# Antibody substitutions at the surface of KhpA

The target was the bacterial RNA-binding protein KhpA: MLRELIELIIKGIVDNPDKVEINEIIGEKSSIFEVRVDPSDIGKVIGRQGRNIKSVRTIVNAAAQKEDKRAVIEIID

The starting antibody Fv was: VH: QITLKESGPTLVKPTQTLTLTCTFSGFSLSEPDVEVSWIRQPPGKALEWLASIYWDDFTLNNPSLKSRLTVTKDTSKNQVVLTMTNMDPVDTATYYCARVEEDEDDIDFFAVWGQGTLVTVSS VL: DIQMTQSPSSLSTSVGDRVTITCRASQGIEKSLAWYQQKPGKAPKLLIYAASKLQSGVASRFSGSGSGTDFTFTISSLQPEDVATYFCQQNDQIPLTFGQGTKLEIK

Folding the sequences together gives this model.
Amino acid sequence: MLRELIELIIKGIVDNPDKVEINEIIGEKSSIFEVRVDPSDIGKVIGRQGRNIKSVRTIVNAAAQKEDKRAVIEIID
Amino acid sequence: QITLKESGPTLVKPTQTLTLTCTFSGFSLSEPDVEVSWIRQPPGKALEWLASIYWDDFTLNNPSLKSRLTVTKDTSKNQVVLTMTNMDPVDTATYYCARVEEDEDDIDFFAVWGQGTLVTVSS
Amino acid sequence: DIQMTQSPSSLSTSVGDRVTITCRASQGIEKSLAWYQQKPGKAPKLLIYAASKLQSGVASRFSGSGSGTDFTFTISSLQPEDVATYFCQQNDQIPLTFGQGTKLEIK
């Protein structure tokens, strides 16, 4: 469910939603969400002064904590 | 008192992988909203931001260096580690780690810097 | 990428003089700008953040102003220990970028 949440948010803020790919690497106590977007959209994912990615990280960490898990977001290229 | 110190090799050969460690005190990367960054300065040139790592393991890398950079942390040792692959003579620089702070309006700045370590890439 | 352009590239002036250095961003960065001092062989030292806020422990002769694309750094009365290179840096968008620096010398 977290993968789909991240995907929905990222697709909503980038110029190239068809190039958004979210890969989840599942670990015992954590999941890593590899976020791949068009290189021209990396700035939009982060947002000015980091506001967009900070908000995404806040929501994702809160949702993961409900299940006693950690979620790590990683922006790939 | 916040302090940071860079350590690692001072000489590497072209194509080798560089590993640098930032050891710090006076704060912990387990604290929310804490960020440490790597910055380098080639001799006589401008500073270049390399990468940042956050308390929740989120990372940002300079796009011009793409997958050459990996930043990890060891919170129990108060350490951040930079790994940079396929070193080239143009990567010769002084490498710094820095503690990022933000003001009440969420504007970030490099508040405290390590002393820096010169890394020379030469055959 | 946001290019940061400083002016002048070097400056030579006398103790007690007012020093003014400008920094121009290639696009608007609001107040997400900092000024650093760097002496030879040493790490940068933060002086001004958020365009105009003085870092704790920094002398009050240093000041900054501006918003958007045009920023100014001022030393109200130059002291001998202020000989250094000064850099601006934007933190609005990645990659975070620095100006090329202004070398300040005393006549």

All structures and effects on binding were computed predictions, not measurements.

## Design 1: H:Tyr54Phe

H:Tyr54Phe was classified as strongly reducing predicted affinity. (H: and L: mark the antibody's heavy and light chains, each numbered sequentially; target residues have no prefix.)

In CDR-H2, the tyrosine had rested against the target's Arg57. Phenylalanine kept the ring and dropped only the hydroxyl, yet the antibody could no longer be placed reliably on KhpA, suggesting that a polar group mattered here. The starting antibody remained the template, the best design so far and the basis for the next.

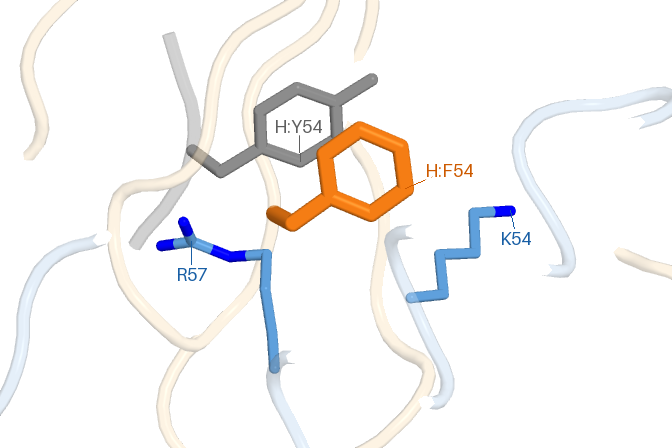
H:Tyr54Phe beside Lys54 and Arg57, with the old side chain in gray, the new one in orange and target residues in blue. Here and below, any dashes link polar atoms that lie close in one sampled model; some don't hold up in repeat predictions, and the text doesn't count them.

## Design 2: L:Ser32Phe

As a result of L:Ser32Phe, much of the predicted affinity was lost. This CDR-L1 serine had hydrogen-bonded to Gln49 in a target loop. Phenylalanine's side chain could not make that bond and may have been too bulky for the space. No dependable complex emerged, and the template kept its serine.

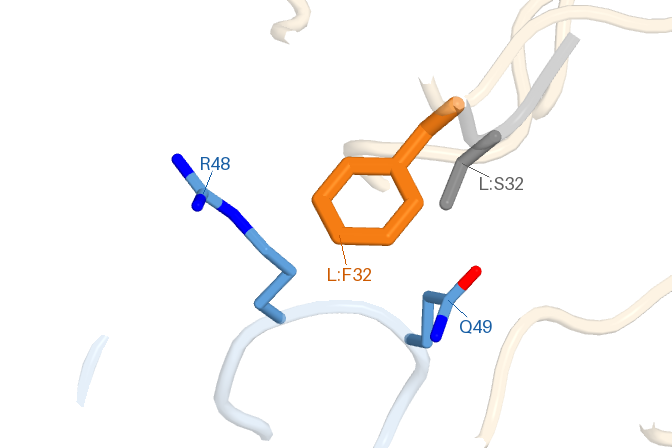
L:Ser32Phe with the target's Arg48 and Gln49.

## Design 3: L:Asp92Glu

When L:Asp92Glu was made, predicted binding went down sharply. The CDR-L3 aspartate had formed a salt bridge with Arg48 and hydrogen bonds with Gln49, including a backbone-to-backbone link. Glutamate preserved the charge, but left the binding geometry uncertain. Its extra methylene probably pushed the carboxylate out of a closely fitted arrangement. The substitution was dropped.

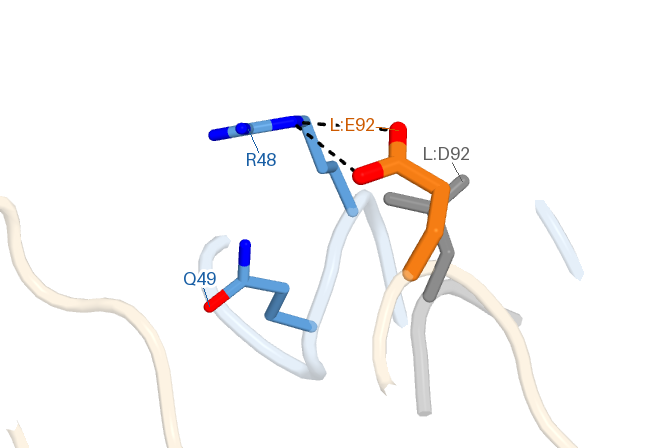
L:Asp92Glu next to Arg48 and Gln49 of KhpA.

## Design 4: L:Glu30Lys and L:Asp92Tyr

For L:Glu30Lys with L:Asp92Tyr, the predicted consequence for complex formation was a large loss. L:Glu30, in CDR-L1, had lain against Arg48 and, like L:Asp92, paired with its charge and hydrogen-bonded to Gln49.

The design removed both acids and put a positive charge near the arginine, a plausible reason why it found no convincing fit. The blame could not be divided from this design alone, and neither substitution was kept.

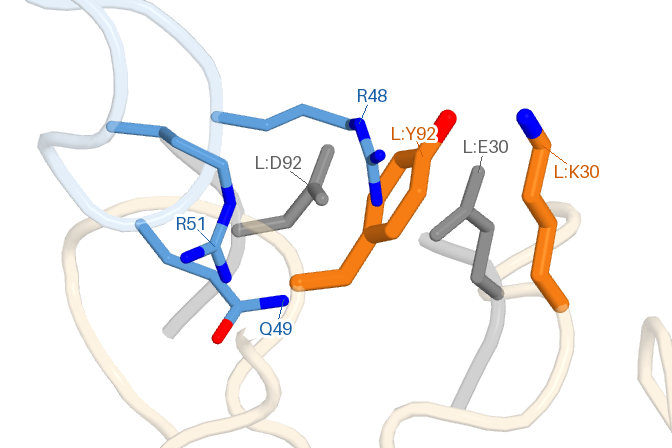
L:Glu30Lys and L:Asp92Tyr with the target's Arg48, Gln49 and Arg51.

## Design 5: L:Ser32Asp

L:Ser32Asp was predicted to be strongly affinity-reducing. An acid might have seemed suited to this arginine-rich stretch of KhpA, but the serine's partner had been the neutral Gln49, and with aspartate the interface was unresolved. Together with the phenylalanine result, this suggested a need for a small, uncharged hydrogen-bonding group. The template stood.

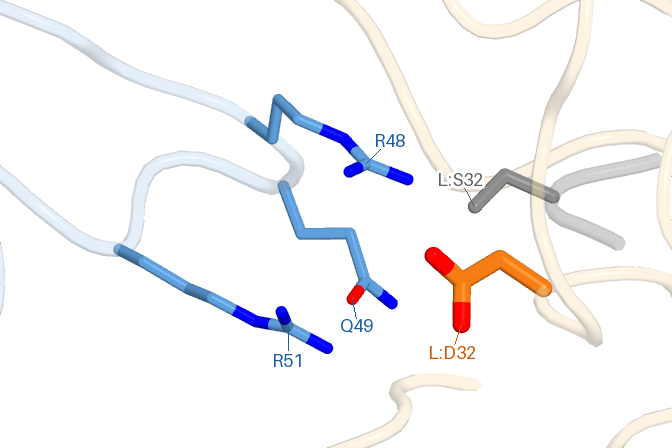
L:Ser32Asp near Arg48, Gln49 and Arg51 of the target.

## Design 6: L:Asp92Tyr

With L:Asp92Tyr alone, a great deal of modelled affinity was lost. Tyrosine could not replace the salt bridge to Arg48, and the antibody had no settled position even with L:Glu30 intact. This substitution was therefore enough to cause a loss like that of design 4, and it was set aside.

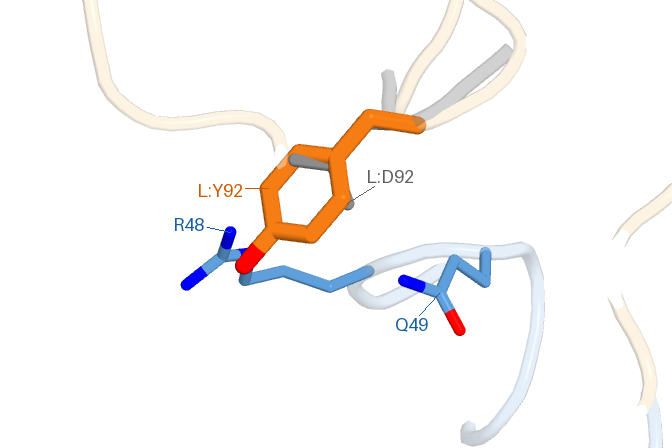
L:Asp92Tyr overlaid on the template's pose, with target residues Arg48 and Gln49.

## Design 7: H:Trp55Phe and L:Asp92Tyr

When H:Trp55Phe and L:Asp92Tyr were made together, computed binding fell steeply. The CDR-H2 tryptophan had only grazed Arg57 and Asn61, whereas L:Asp92 had gripped the target loop. The new contacts could not be assigned reliably. Because L:Asp92Tyr was so damaging alone, the result said little about the smaller ring at H:55. Neither was carried forward.

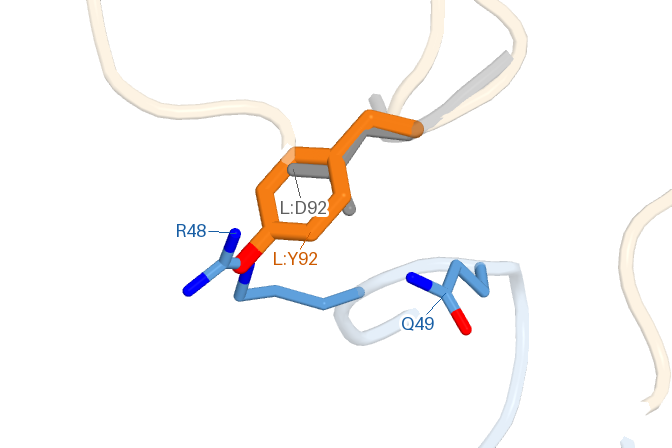
The L:Asp92Tyr substitution of this pair, laid onto the template's pose beside Arg48 and Gln49.

## Design 8: H:Asp56Trp

The expected consequence of H:Asp56Trp for complex formation was a severe loss. This CDR-H2 aspartate had held a target helix through a salt bridge to Arg57 and a hydrogen bond to Asn61. Tryptophan gave no credible binding arrangement, probably because a large neutral ring could not reproduce those polar links. The template was unchanged.

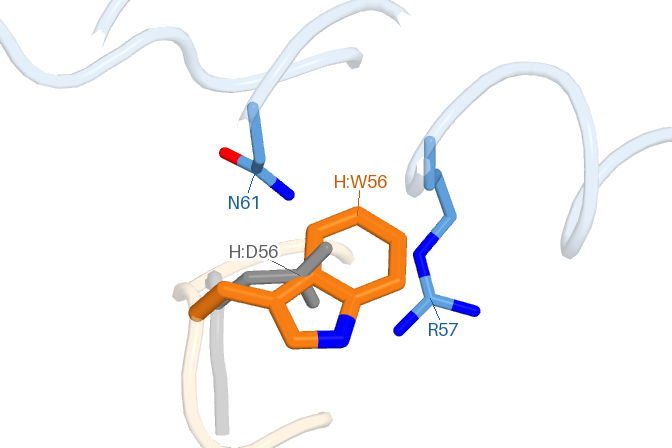
H:Asp56Trp superimposed on the template's pose, with the target's Arg57 and Asn61.

## Design 9: H:Tyr54Asn

H:Tyr54Asn was classed as greatly lowering predicted affinity. Asparagine offered polarity but no ring to lie against Arg57, and the complex was poorly defined. Since phenylalanine had also fared badly, neither a ring nor polarity alone appeared sufficient. Tyrosine stayed in the template.

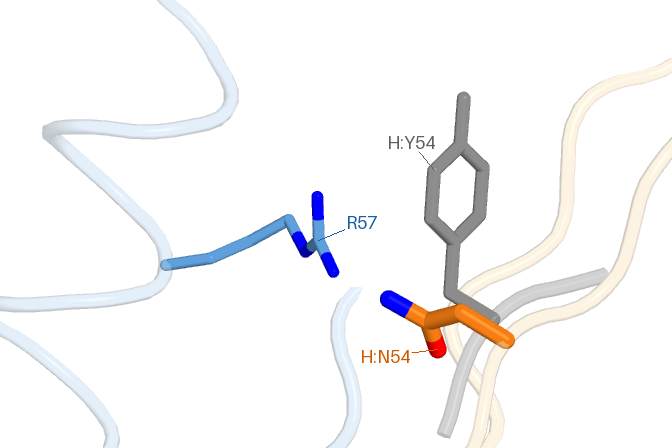
H:Tyr54Asn placed on the template's pose beside the target's Arg57.

## Design 10: H:Tyr54His and L:Gln93Leu

As a result of H:Tyr54His and L:Gln93Leu, predicted affinity was gained. Histidine, both aromatic and polar, preserved the contact with Arg57. In CDR-L3, leucine settled against Arg48, which glutamine had only brushed, perhaps by covering the hydrocarbon part of the arginine. Elsewhere, H:Asp106 in CDR-H3 gained a salt bridge to the target's Lys54.

Neither substitution was tested alone, so neither could take the credit. The pair became the new template.

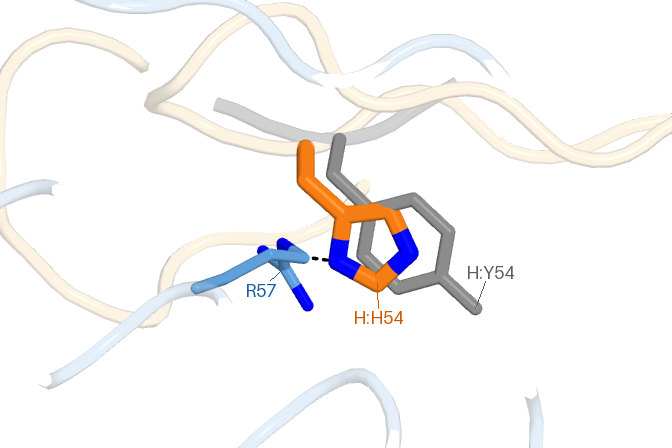
H:Tyr54His alongside Arg57 of KhpA.

## Design 11: H:Asp56His

When H:Asp56His was made in the new template, predicted binding dropped a long way. Histidine could in principle hydrogen-bond to Asn61, but it lacked the negative charge that had paired with Arg57. As with tryptophan, no trustworthy placement resulted, again pointing to a need for the acid. Aspartate was retained.

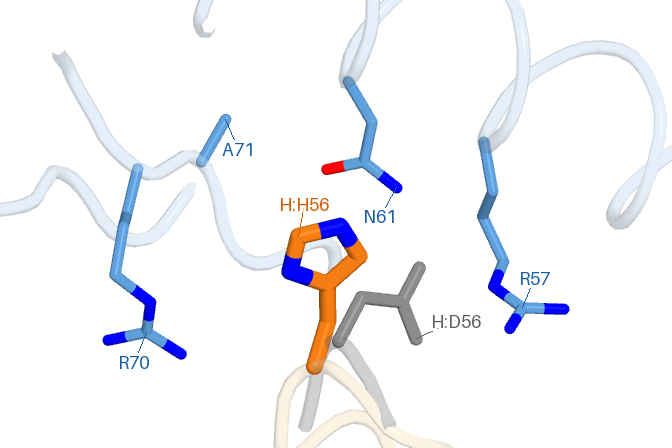
H:Asp56His overlaid on the template's pose, with target residues Arg57, Asn61, Arg70 and Ala71.

## Design 12: H:Asp57Trp

H:Asp57Trp brought a large predicted loss in complex formation. This CDR-H2 aspartate had reached a target strand, forming a salt bridge with Arg70 and touching Val72. With tryptophan the interface became uncertain, whether through lost charge or added bulk. The substitution was discarded.

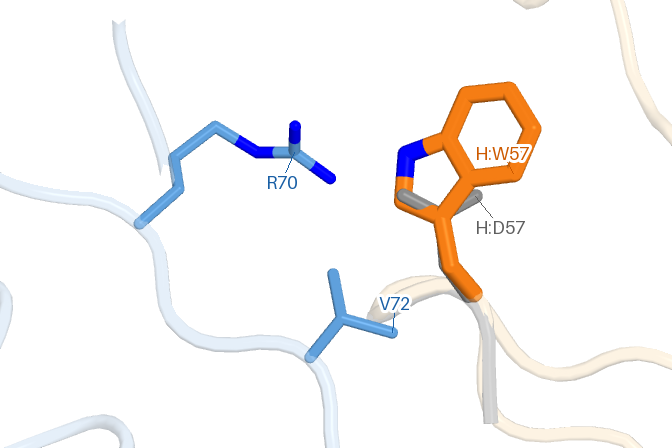
H:Asp57Trp laid onto the template's pose near the target's Arg70 and Val72.

## Design 13: L:Ser32Asp and L:Asp92Tyr

The combination of L:Ser32Asp and L:Asp92Tyr was predicted to be strongly affinity-reducing. In the template, both original residues had hydrogen-bonded to Gln49, with the serine also nestled against it and L:Asp92 paired with Arg48. Each substitution had been harmful alone, and moving the acid from L:92 to L:32 apparently offered no compensation. No clear binding mode remained, and the template from design 10 stood.

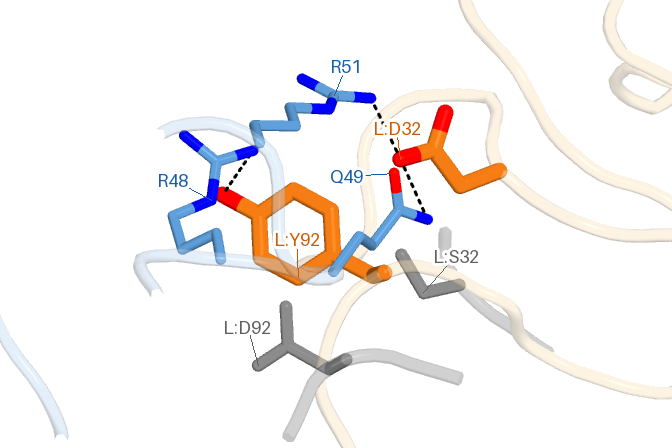
L:Ser32Asp and L:Asp92Tyr with Arg48, Gln49 and Arg51 of the target.

## Design 14: H:Thr59Lys

Through H:Thr59Lys, the antibody gained predicted affinity. Neither threonine nor lysine made a consistent target contact from this CDR-H2 position, so the contacts did not explain the gain. The lysine joined the template.

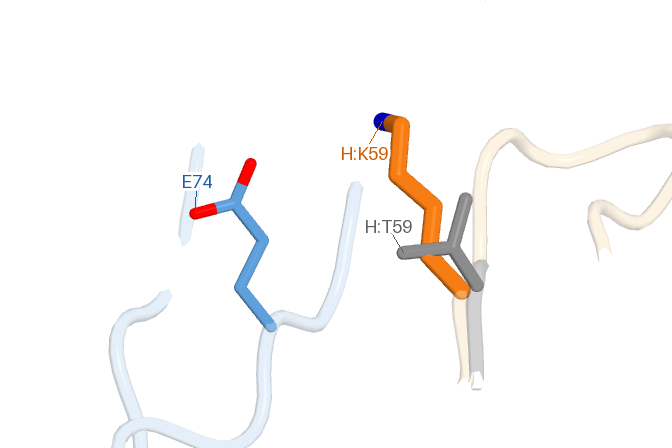
H:Thr59Lys shown with the target's Glu74.

## Design 15: L:Ile94Tyr

When L:Ile94Tyr was added, modelled binding went up. At this CDR-L3 position, both side chains leaned on Ile46, and the broader tyrosine ring may have covered that hydrophobic residue better. Close packing was lost between L:Ser32 and Gln49 and between L:Asp92 and Arg48, although their polar links survived. The substitution was kept.

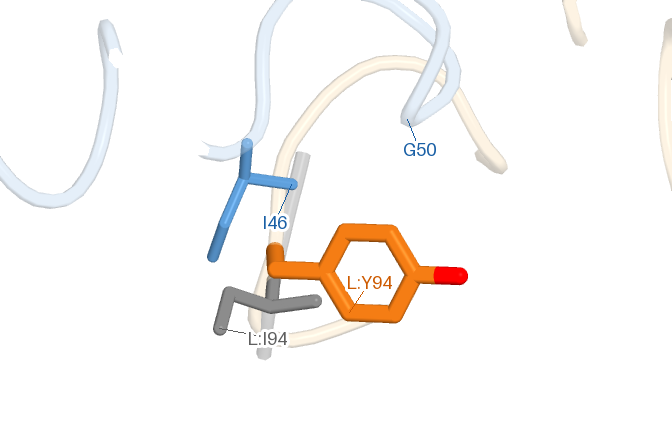
L:Ile94Tyr beside Ile46 and Gly50 of KhpA.

## The resulting antibody

Design 15 was the best overall, carrying H:Tyr54His, H:Thr59Lys, L:Gln93Leu and L:Ile94Tyr. Its predicted binding was far better than that of the starting antibody, and its interface was modelled with confidence.

Its sequence was: VH: QITLKESGPTLVKPTQTLTLTCTFSGFSLSEPDVEVSWIRQPPGKALEWLASIHWDDFKLNNPSLKSRLTVTKDTSKNQVVLTMTNMDPVDTATYYCARVEEDEDDIDFFAVWGQGTLVTVSS VL: DIQMTQSPSSLSTSVGDRVTITCRASQGIEKSLAWYQQKPGKAPKLLIYAASKLQSGVASRFSGSGSGTDFTFTISSLQPEDVATYFCQQNDLYPLTFGQGTKLEIK

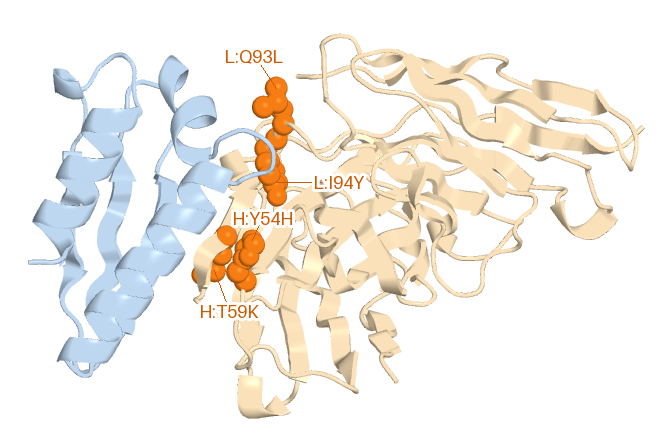
The whole final complex, with KhpA in pale blue, the antibody in pale orange and the substituted side chains as orange spheres.

## What KhpA wanted from a binder

Along the target's helix and strands, the predictions favored acids and rings from the heavy chain. H:Asp56 held Arg57 and Asn61, while H:Glu102 and H:Asp106 paired with Lys54. Position H:54 appeared to need a polar ring, and its final histidine both touched and hydrogen-bonded to Arg57. H:Phe58, never varied, supplied a hydrophobic face for Ile53, Arg57, Ile73 and Ile75. H:Asp57 kept its contact with Val72, though not its salt bridge to Arg70.

At the Arg48–Gln49 loop, the predictions favored aspartate at L:92 and a small serine at L:32, with L:Glu30 also hydrogen-bonding to Gln49. Nonpolar contacts flanked them: L:Leu93 against Arg48, and L:Tyr94 and H:Leu60 against Ile46.

The predictions argued against replacing the acids at H:56, H:57 or L:92 with aromatic residues, or putting bulk or negative charge at L:32. Even removing the hydroxyl from H:Tyr54 or adding a methylene to L:Asp92 was costly. The favored designs left those acids and the serine in place and changed the residues around them.